# Side-chain changes in a minibinder against Pseudomonas CsrA

The target is the translational regulator CsrA from Pseudomonas.

Target sequence: MLCLSRRRGETIRVGHDIRIVVLEISEHQVRIGVAAPNSVTVHREEIYWRIQDDKMPESTTGNDLKALNGLIFALGAALDCEEVQGDAADELRAELATLKAQAASPRPKLEIIQATARSISSIAAGNILGGLEKPHIQTLLALAGTPVGD

Starting binder sequence: GLSFRERALRRAAETDDPEKAERYREQAAAADEFLAESPRRQRRLLREKRRELAKYLRNPPETEEQQRRYLKQYSIYVGYFRALEELERAQ

A model of the two together, with the target as the first chain:
């Protein structure tokens, strides 16, 4: 492991395109700047772990019916296990029924799936649904964000 | 008012469905487990449980056994998540 000593304002160069700068040194922390090309990702270690966790499902298109069925089951589990009550719960149940109908269809309508997924994502964002965490929300956003004919 | 753990145990006592009652008790037990851990361990518990649940997005549970396993893991996650939420409100 290479060990270097640097003072405030001093730089470490990593290859040709990456610079690490000591911006400030205090009793409790060091403030560090990283200059890197857009092709090089830079994250705090704990954020890097969160990003890797979010990538655990393999990448898919917005037409993946297996992912839709997984989402339908997960939403059903959330409604069954959670304290979701009132109009938000009733609306979420209605949207879930719409997704189930599309998943059972011999010709699912992508536009209906996308509109329903956007609605569910909006309800989830406005409510604390303990089971709709990052992987489920990312699936909803992927379905909602897939362009419909442009 | 009541903690999430106390609400979960109350719901377990109030429901007629024995499978729902078991899931509420699992939520309460998971909250207790989570609260007994350090902040670093708490973050790890949540991360690993989210990853475990995410596997089902591509491979939905099809058999009753797979569905029960998912619901158990989800109940544990709910317990972890709600315990963390209460810790953050207390700060």
């Amino acid at each position: 492991m290479l060990c270097l000593s640097r003072r405030r304002g001093e730089t470490i160069r990593v290859g040709h395109d990456i610079r690490i700068v000591v911006l400030e040194i205090s009793e409790h922390q060091v403030r560090i700047g990283v200059a890197a090309p857009n092709s090089v990702t830079v994250h705090r270690e704990e954020i890097y772990w969160r990003i890797q966790d979010d990538k655990m499902p393999e990448s898919t298109t917005g037409n993946d019916l297996k992912a839709l069925n997984g989402l339908i089951f997960a939403l059903g589990a959330a409604l069954d296990c959670e304290e979701v009550q009132g109009d938000a719960a009733d609306e979420l149940r209605a949207e879930l029924a719409t997704l189930k109908a599309q998943a059972a269809s011999p010709r699912p309508k992508l536009e209906i799936i996308q509109a329903t997924a956007r609605s569910i994502s909006s309800i989830a964002a406005g409510n604390i649904l303990g089971g709709l965490e990052k992987p489920h929300i990312q699936t909803l956003l992927a379905l909602a964000g897939t362009p419909v004919g442009d | 008012g009541l903690s999430f753990r106390e609400r979960a145990l109350r719901r377990a006592a109030e429901t007629d469905d024995p499978e729902k009652a078991e899931r509420y008790r699992e939520q309460a037990a998971a909250a207790d487990e989570f609260l007994a851990e350090s902040p670093r361990r708490q973050r790890r518990l949540l991360r690993e449980k989210r990853r475990e649940l995410a596997k089902y997005l591509r491979n939905p549970p099809e058999t009753e056994e797979q569905q029960r396993r998912y619901l158990k893991q989800y109940s544990i996650y709910v317990g972890y998540f709600r315990a963390l939420e209460e810790l953050e409100r207390a700060q």

All structures and binding outcomes described here are predicted from models of the complex, not measured.

## Round 1: Arg82Gln

Arg82Gln, in binder helix 4, is predicted to be harmful, so the starting design remains the reference for comparison. Arginine forms a salt bridge with target Glu82, whereas neutral glutamine only grazes target Glu83. The binder also shifts, and its Gln27 loses a hydrogen bond to the target Cys81 backbone. Both the lost charge pair and the rearrangement may contribute.

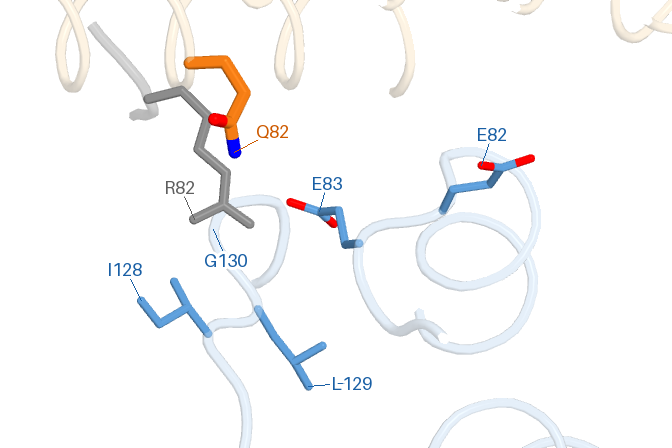
Arg82Gln near target Glu82 and Glu83, with the old side chain in gray, the new one in orange and target residues in blue. In every panel, a dashed line is a polar contact in that particular model; the text goes by what most predictions agree on, which may be fewer bonds.

## Round 2: Arg50Ile

The calculation strongly disfavors Arg50Ile, in helix 3. Arg50 lies against target Glu133 in the reference, while the variant cannot be placed reliably. A short, branched hydrocarbon is probably a poor substitute for a long, positive side chain beside this acidic residue.

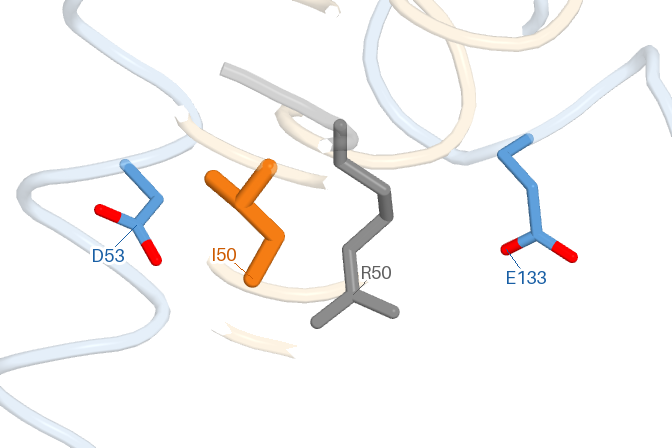
Arg50Ile, overlaid on the reference pose, with target Asp53 and Glu133.

## Round 3: Arg58Tyr + Phe81Asn

Arg58Tyr + Phe81Asn comes out ahead in the prediction and becomes the reference. In the loop between helices 3 and 4, Arg58 only brushes target Asp64 and Lys66, whereas tyrosine settles against target Ala67, a plausible nonpolar seat for its ring. In helix 4, Phe81 rests on target Gly130, but asparagine finds no lasting partner.

The pose shifts too: binder Arg11 and Tyr24 engage target Glu82, and binder Arg23 hydrogen-bonds to the target Asp80 backbone. Binder Tyr74 and Tyr77 give up hydrogen bonds to target Glu82 and Glu133, respectively. Neither change can be credited alone.

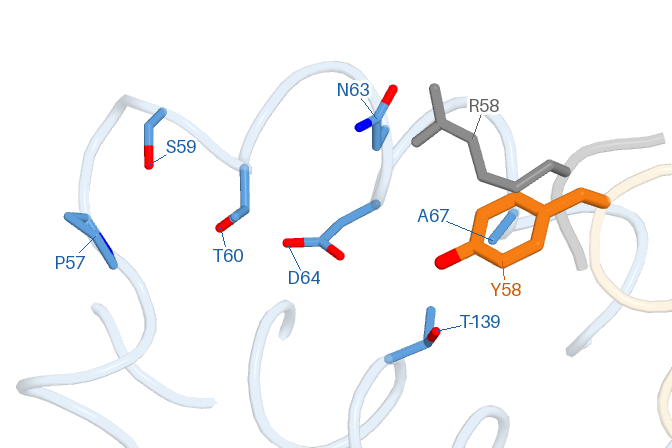
Arg58Tyr with target residues including Asn63, Asp64 and Ala67.

## Round 4: Pro61Ile

The loop change Pro61Ile is disfavored and is not kept. Either side chain contacts target Phe73, but the neighboring binder Pro60 loses its contact with target Asn69. Proline's restricted backbone may help hold the loop against this target helix.

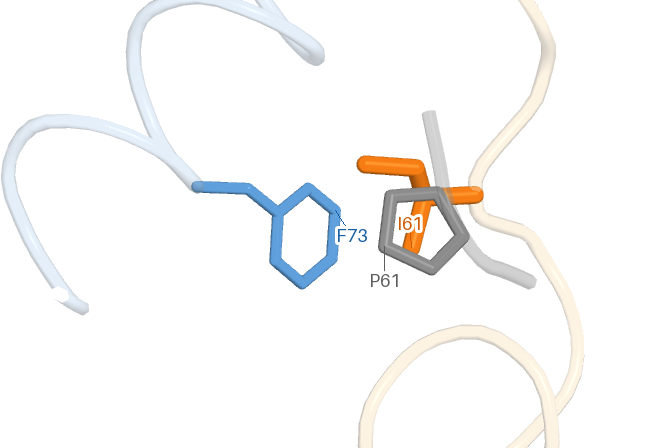
Pro61Ile beside target Phe73.

## Round 5: Leu71Ile

Leu71Ile, in binder helix 4, is predicted to be helpful and is carried forward. Leucine touches target Ala77, while isoleucine reaches Phe73 as well, suggesting that its branching better fits this nonpolar patch. Elsewhere, binder Arg23 gains packing against target Asp80, and binder Arg82 gains a hydrogen bond to the target Glu82 backbone.

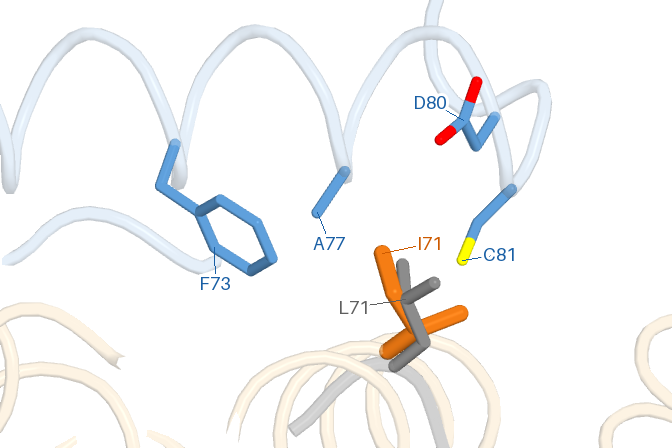
Leu71Ile with target Phe73, Ala77, Asp80 and Cys81.

## Round 6: Ala54Glu + Tyr58Glu

Ala54Glu + Tyr58Glu falls far behind the reference in the prediction. Ala54, in helix 3, sits against target Glu133, and Tyr58 against target Ala67; the variant yields no dependable complex. Charge repulsion at position 54 and loss of ring packing at 58 are both plausible causes, but they cannot be separated here.

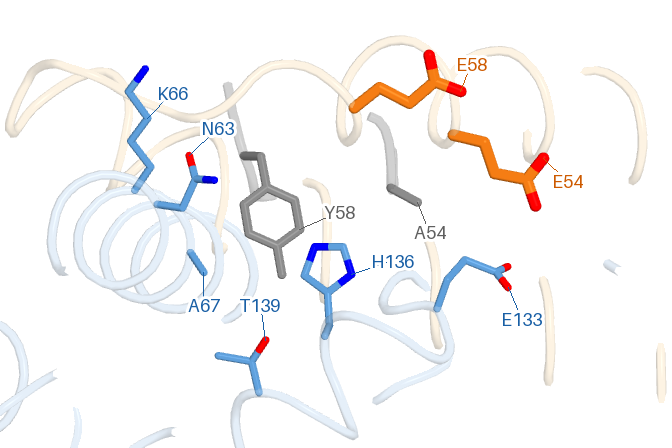
Ala54Glu + Tyr58Glu, overlaid on the reference pose, with target residues including Lys66, Ala67 and Glu133.

## Round 7: Leu57Glu + Asn81Arg

The calculation disfavors Leu57Glu + Asn81Arg, and the reference stands. Leu57, in helix 3, spans target Ala67, Gly70, Pro135 and His136. Glutamate keeps only Pro135 from that set and meets the like-charged target Glu133. Arg81 adds a salt bridge to target Glu83, and binder Tyr58 reaches target Pro135, but these gains apparently do not offset the loss of leucine's packing.

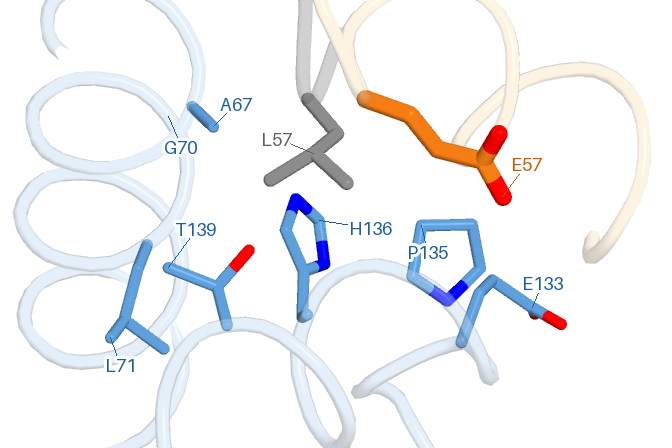
Leu57Glu among target residues including Ala67, Gly70, Glu133, Pro135 and His136.

## Round 8: Tyr74His

Tyr74His, in helix 4, is predicted to be very harmful and is dropped. Tyrosine lies across target Ala77, Ala78, Cys81, Glu83 and Gly131 and hydrogen-bonds to Glu83. With histidine, the binder's placement becomes uncertain. The smaller, more polar ring probably can neither cover the same surface nor match the hydroxyl's reach.

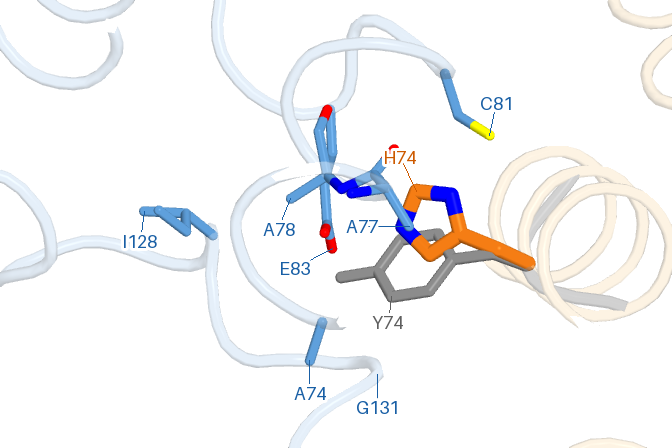
Tyr74His, overlaid on the reference pose, with target residues including Ala77, Ala78, Cys81 and Glu83.

## Round 9: Arg23Lys

With Arg23Lys, in helix 2, the design comes out far behind in the prediction. Arg23 rests against target Asp80 and hydrogen-bonds to its backbone; the lysine variant has no trustworthy docked arrangement. Because the charge is preserved, the result suggests a need for arginine's reach or its flat, hydrogen-bonding guanidinium group.

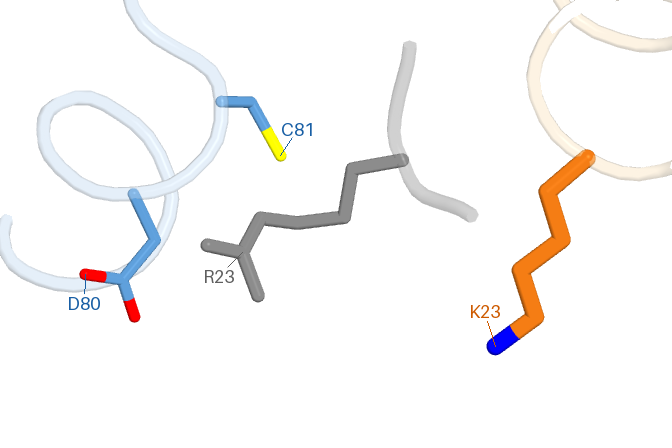
Arg23Lys, overlaid on the reference pose, beside target Asp80 and Cys81.

## Round 10: Gln27Arg + Pro60Arg

Gln27Arg + Pro60Arg is strongly disfavored by the calculation. In helix 2, Arg27 keeps glutamine's hydrogen bond to the target Cys81 backbone, adds packing there and forms a salt bridge with target Glu82. In the loop, Arg60 retains proline's contact with target Asn69 but not with Lys66.

Packing is also lost between binder Arg23, Tyr58 and Ile71 and target Asp80, Ala67 and Ala77, respectively. This wider loosening may outweigh the new salt bridge, though either change could be responsible.

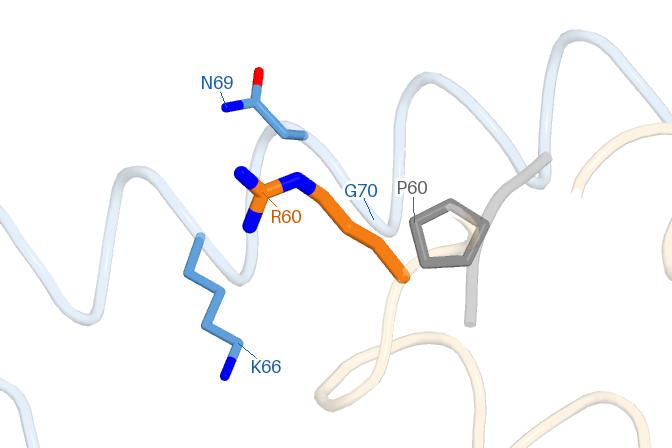
Pro60Arg with target Lys66, Asn69 and Gly70.

## Round 11: Arg11Trp

The prediction puts Arg11Trp, in helix 1, far behind the reference. Arg11 forms a salt bridge with target Glu82, which tryptophan cannot reproduce, and the variant has no well-defined binding mode. The bulky ring may be as much of a problem as the missing charge.

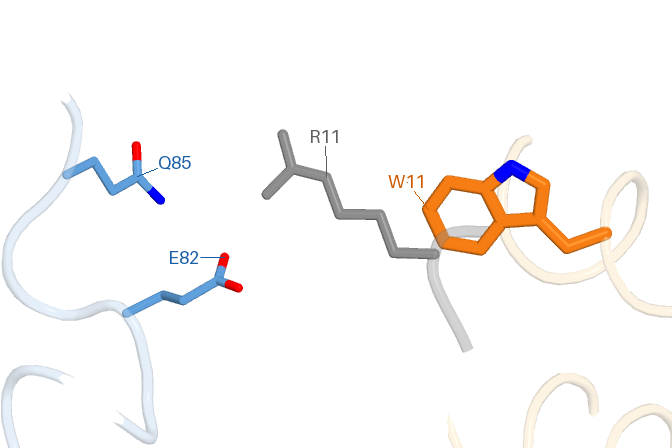
Arg11Trp, overlaid on the reference pose, near target Glu82 and Gln85.

## Round 12: Gln67Ala

Gln67Ala, in helix 4, is predicted to do substantial harm. Glutamine lies against target Phe73, and the alanine variant cannot be docked with confidence. Although polar, glutamine offers a packing surface for an aromatic ring that a methyl group is probably too short to supply.

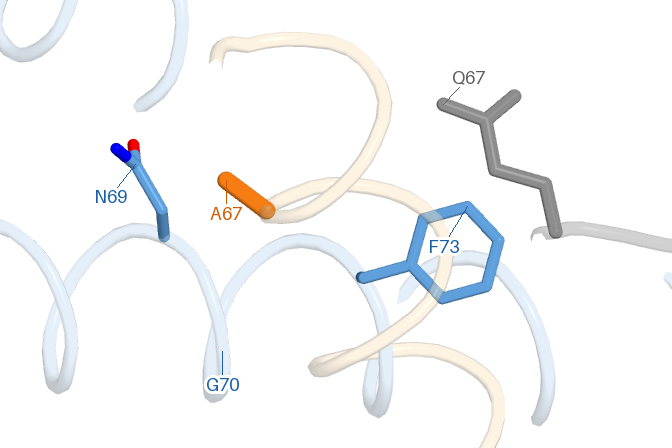
Gln67Ala, overlaid on the reference pose, with target Asn69, Gly70 and Phe73.

## Round 13: Tyr77Pro

The calculation favors Tyr77Pro, in helix 4, and this variant becomes the reference. Proline keeps tyrosine's packing against target Gly130 and Gly131 but lacks its hydrogen bond to the Gly130 backbone. Binder Tyr74 gains a hydrogen bond to the target Gly131 backbone, and binder Pro60 and Val78 now touch target Phe73 and Cys81, respectively. Meanwhile, the binder loses the Arg11 salt bridge and Tyr24 packing at target Glu82, along with the Gln27 hydrogen bond to target Cys81.

Proline usually strains a helix, but its compact ring may let this one sit better against the target's glycine-containing loop. The mixed gains and losses do not settle the explanation.

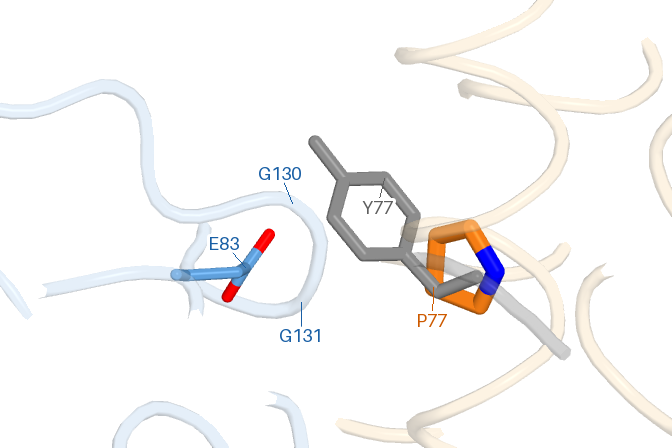
Tyr77Pro with target Glu83, Gly130 and Gly131.

## Round 14: Tyr74Thr

Tyr74Thr trails the reference by a wide margin in the prediction. Tyrosine covers target Ala77, Ala78 and Cys81, and both touches and hydrogen-bonds to target Glu83 and Gly131. No reliable complex emerges with threonine. As with histidine, the likely shortfall is size and reach, which a hydroxyl on a short side chain does not remedy.

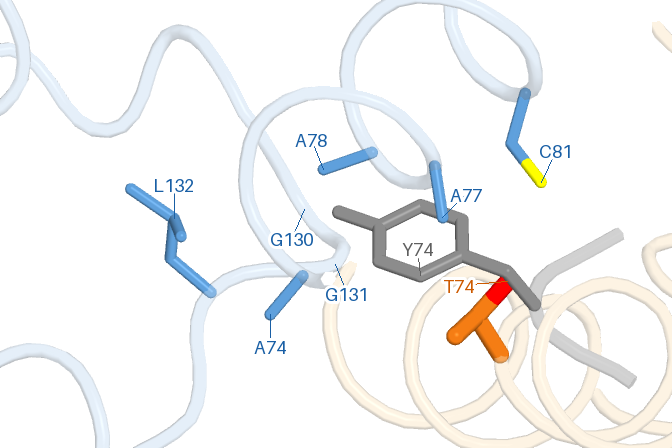
Tyr74Thr, overlaid on the reference pose, with target residues including Ala77, Ala78, Cys81 and Gly131.

## Round 15: Pro77Ala + Arg82Glu

Pro77Ala + Arg82Glu, both in helix 4, is predicted to be markedly harmful. Alanine contacts target Leu129 instead of Gly130 and Gly131. Arg82 only skims target Glu82 and Glu83, and its replacement makes no persistent contact.

Binder Arg11, Tyr24 and Gln27 recover the interactions lost in round 13, but binder Arg50 loses its hydrogen bond to target Gly130 and its packing against Glu133, and binder Leu53 leaves target Gly131. A poorer fit to that loop, repulsion from the target's glutamates, or both could explain the result.

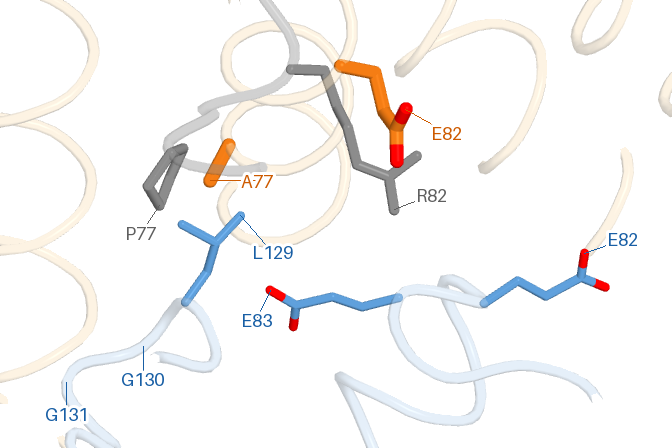
Pro77Ala + Arg82Glu with target Glu82, Glu83, Leu129, Gly130 and Gly131.

## Round 16: Tyr58Pro + Pro61Val

The calculation heavily disfavors the loop pair Tyr58Pro + Pro61Val, leaving the reference unchanged. Tyr58 rests on target Asn63 and Ala67, and Pro61 on target Phe73; the variant's position on the target is unresolved. Removing the aromatic ring and relocating a proline probably costs packing and reshapes the loop, with each change's share unknown.

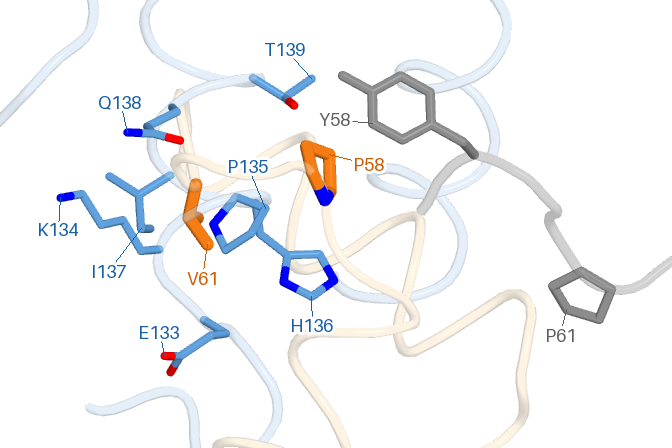
Tyr58Pro + Pro61Val, overlaid on the reference pose, with target residues Glu133 through Thr139.

## Final design: Arg58Tyr + Leu71Ile + Tyr77Pro + Phe81Asn

The best design carries the changes from rounds 3, 5 and 13. It comes out far ahead of the starting binder in the prediction, and its interface is modeled with confidence.

Final binder sequence: GLSFRERALRRAAETDDPEKAERYREQAAAADEFLAESPRRQRRLLREKRRELAKYLYNPPETEEQQRRYIKQYSIPVGYNRALEELERAQ

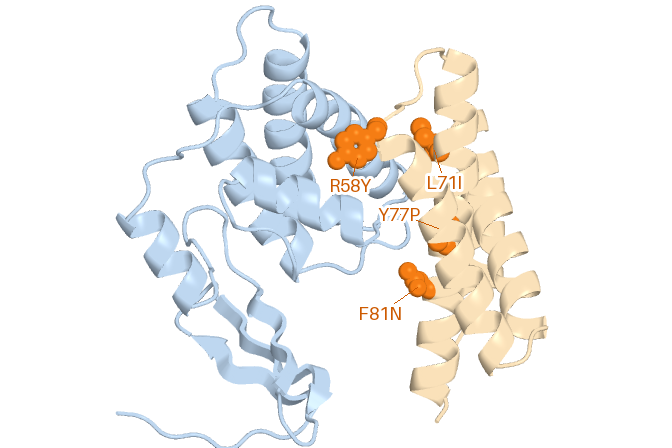
The final complex, with the target in pale blue, the binder in pale orange and the side chains that differ from the start as orange spheres.

The predictions favor a binder that covers the target's nonpolar helical face from Phe73 to Cys81. Binder Tyr74 is central, supplying a large ring and a far-reaching hydroxyl, supported by Gln67, Tyr70, Ile71 and Val78. Nearby, the favored arrangement has nonpolar Leu57 bridging two target helices, aromatic Tyr58 on target Ala67, and prolines at binder positions 60 and 61.

At the target's Gly130 to Glu133 loop, the calculation prefers proline to tyrosine at binder position 77, and arginine to isoleucine at 50. Along the acidic target stretch from Asp80 to Glu83, it prefers arginine even to lysine at binder position 23, while binder Lys20 and Tyr24 provide polar partners for target Glu82.

The predictions argue against shrinking binder Tyr74 or Gln67, placing tryptophan at 11, or exchanging Arg82 for glutamine. Variants that replace the loop prolines or introduce glutamate at 54, 57, 58 or 82 also fall behind, although most of that evidence comes from paired changes. An added salt bridge does not appear to compensate when established packing is lost.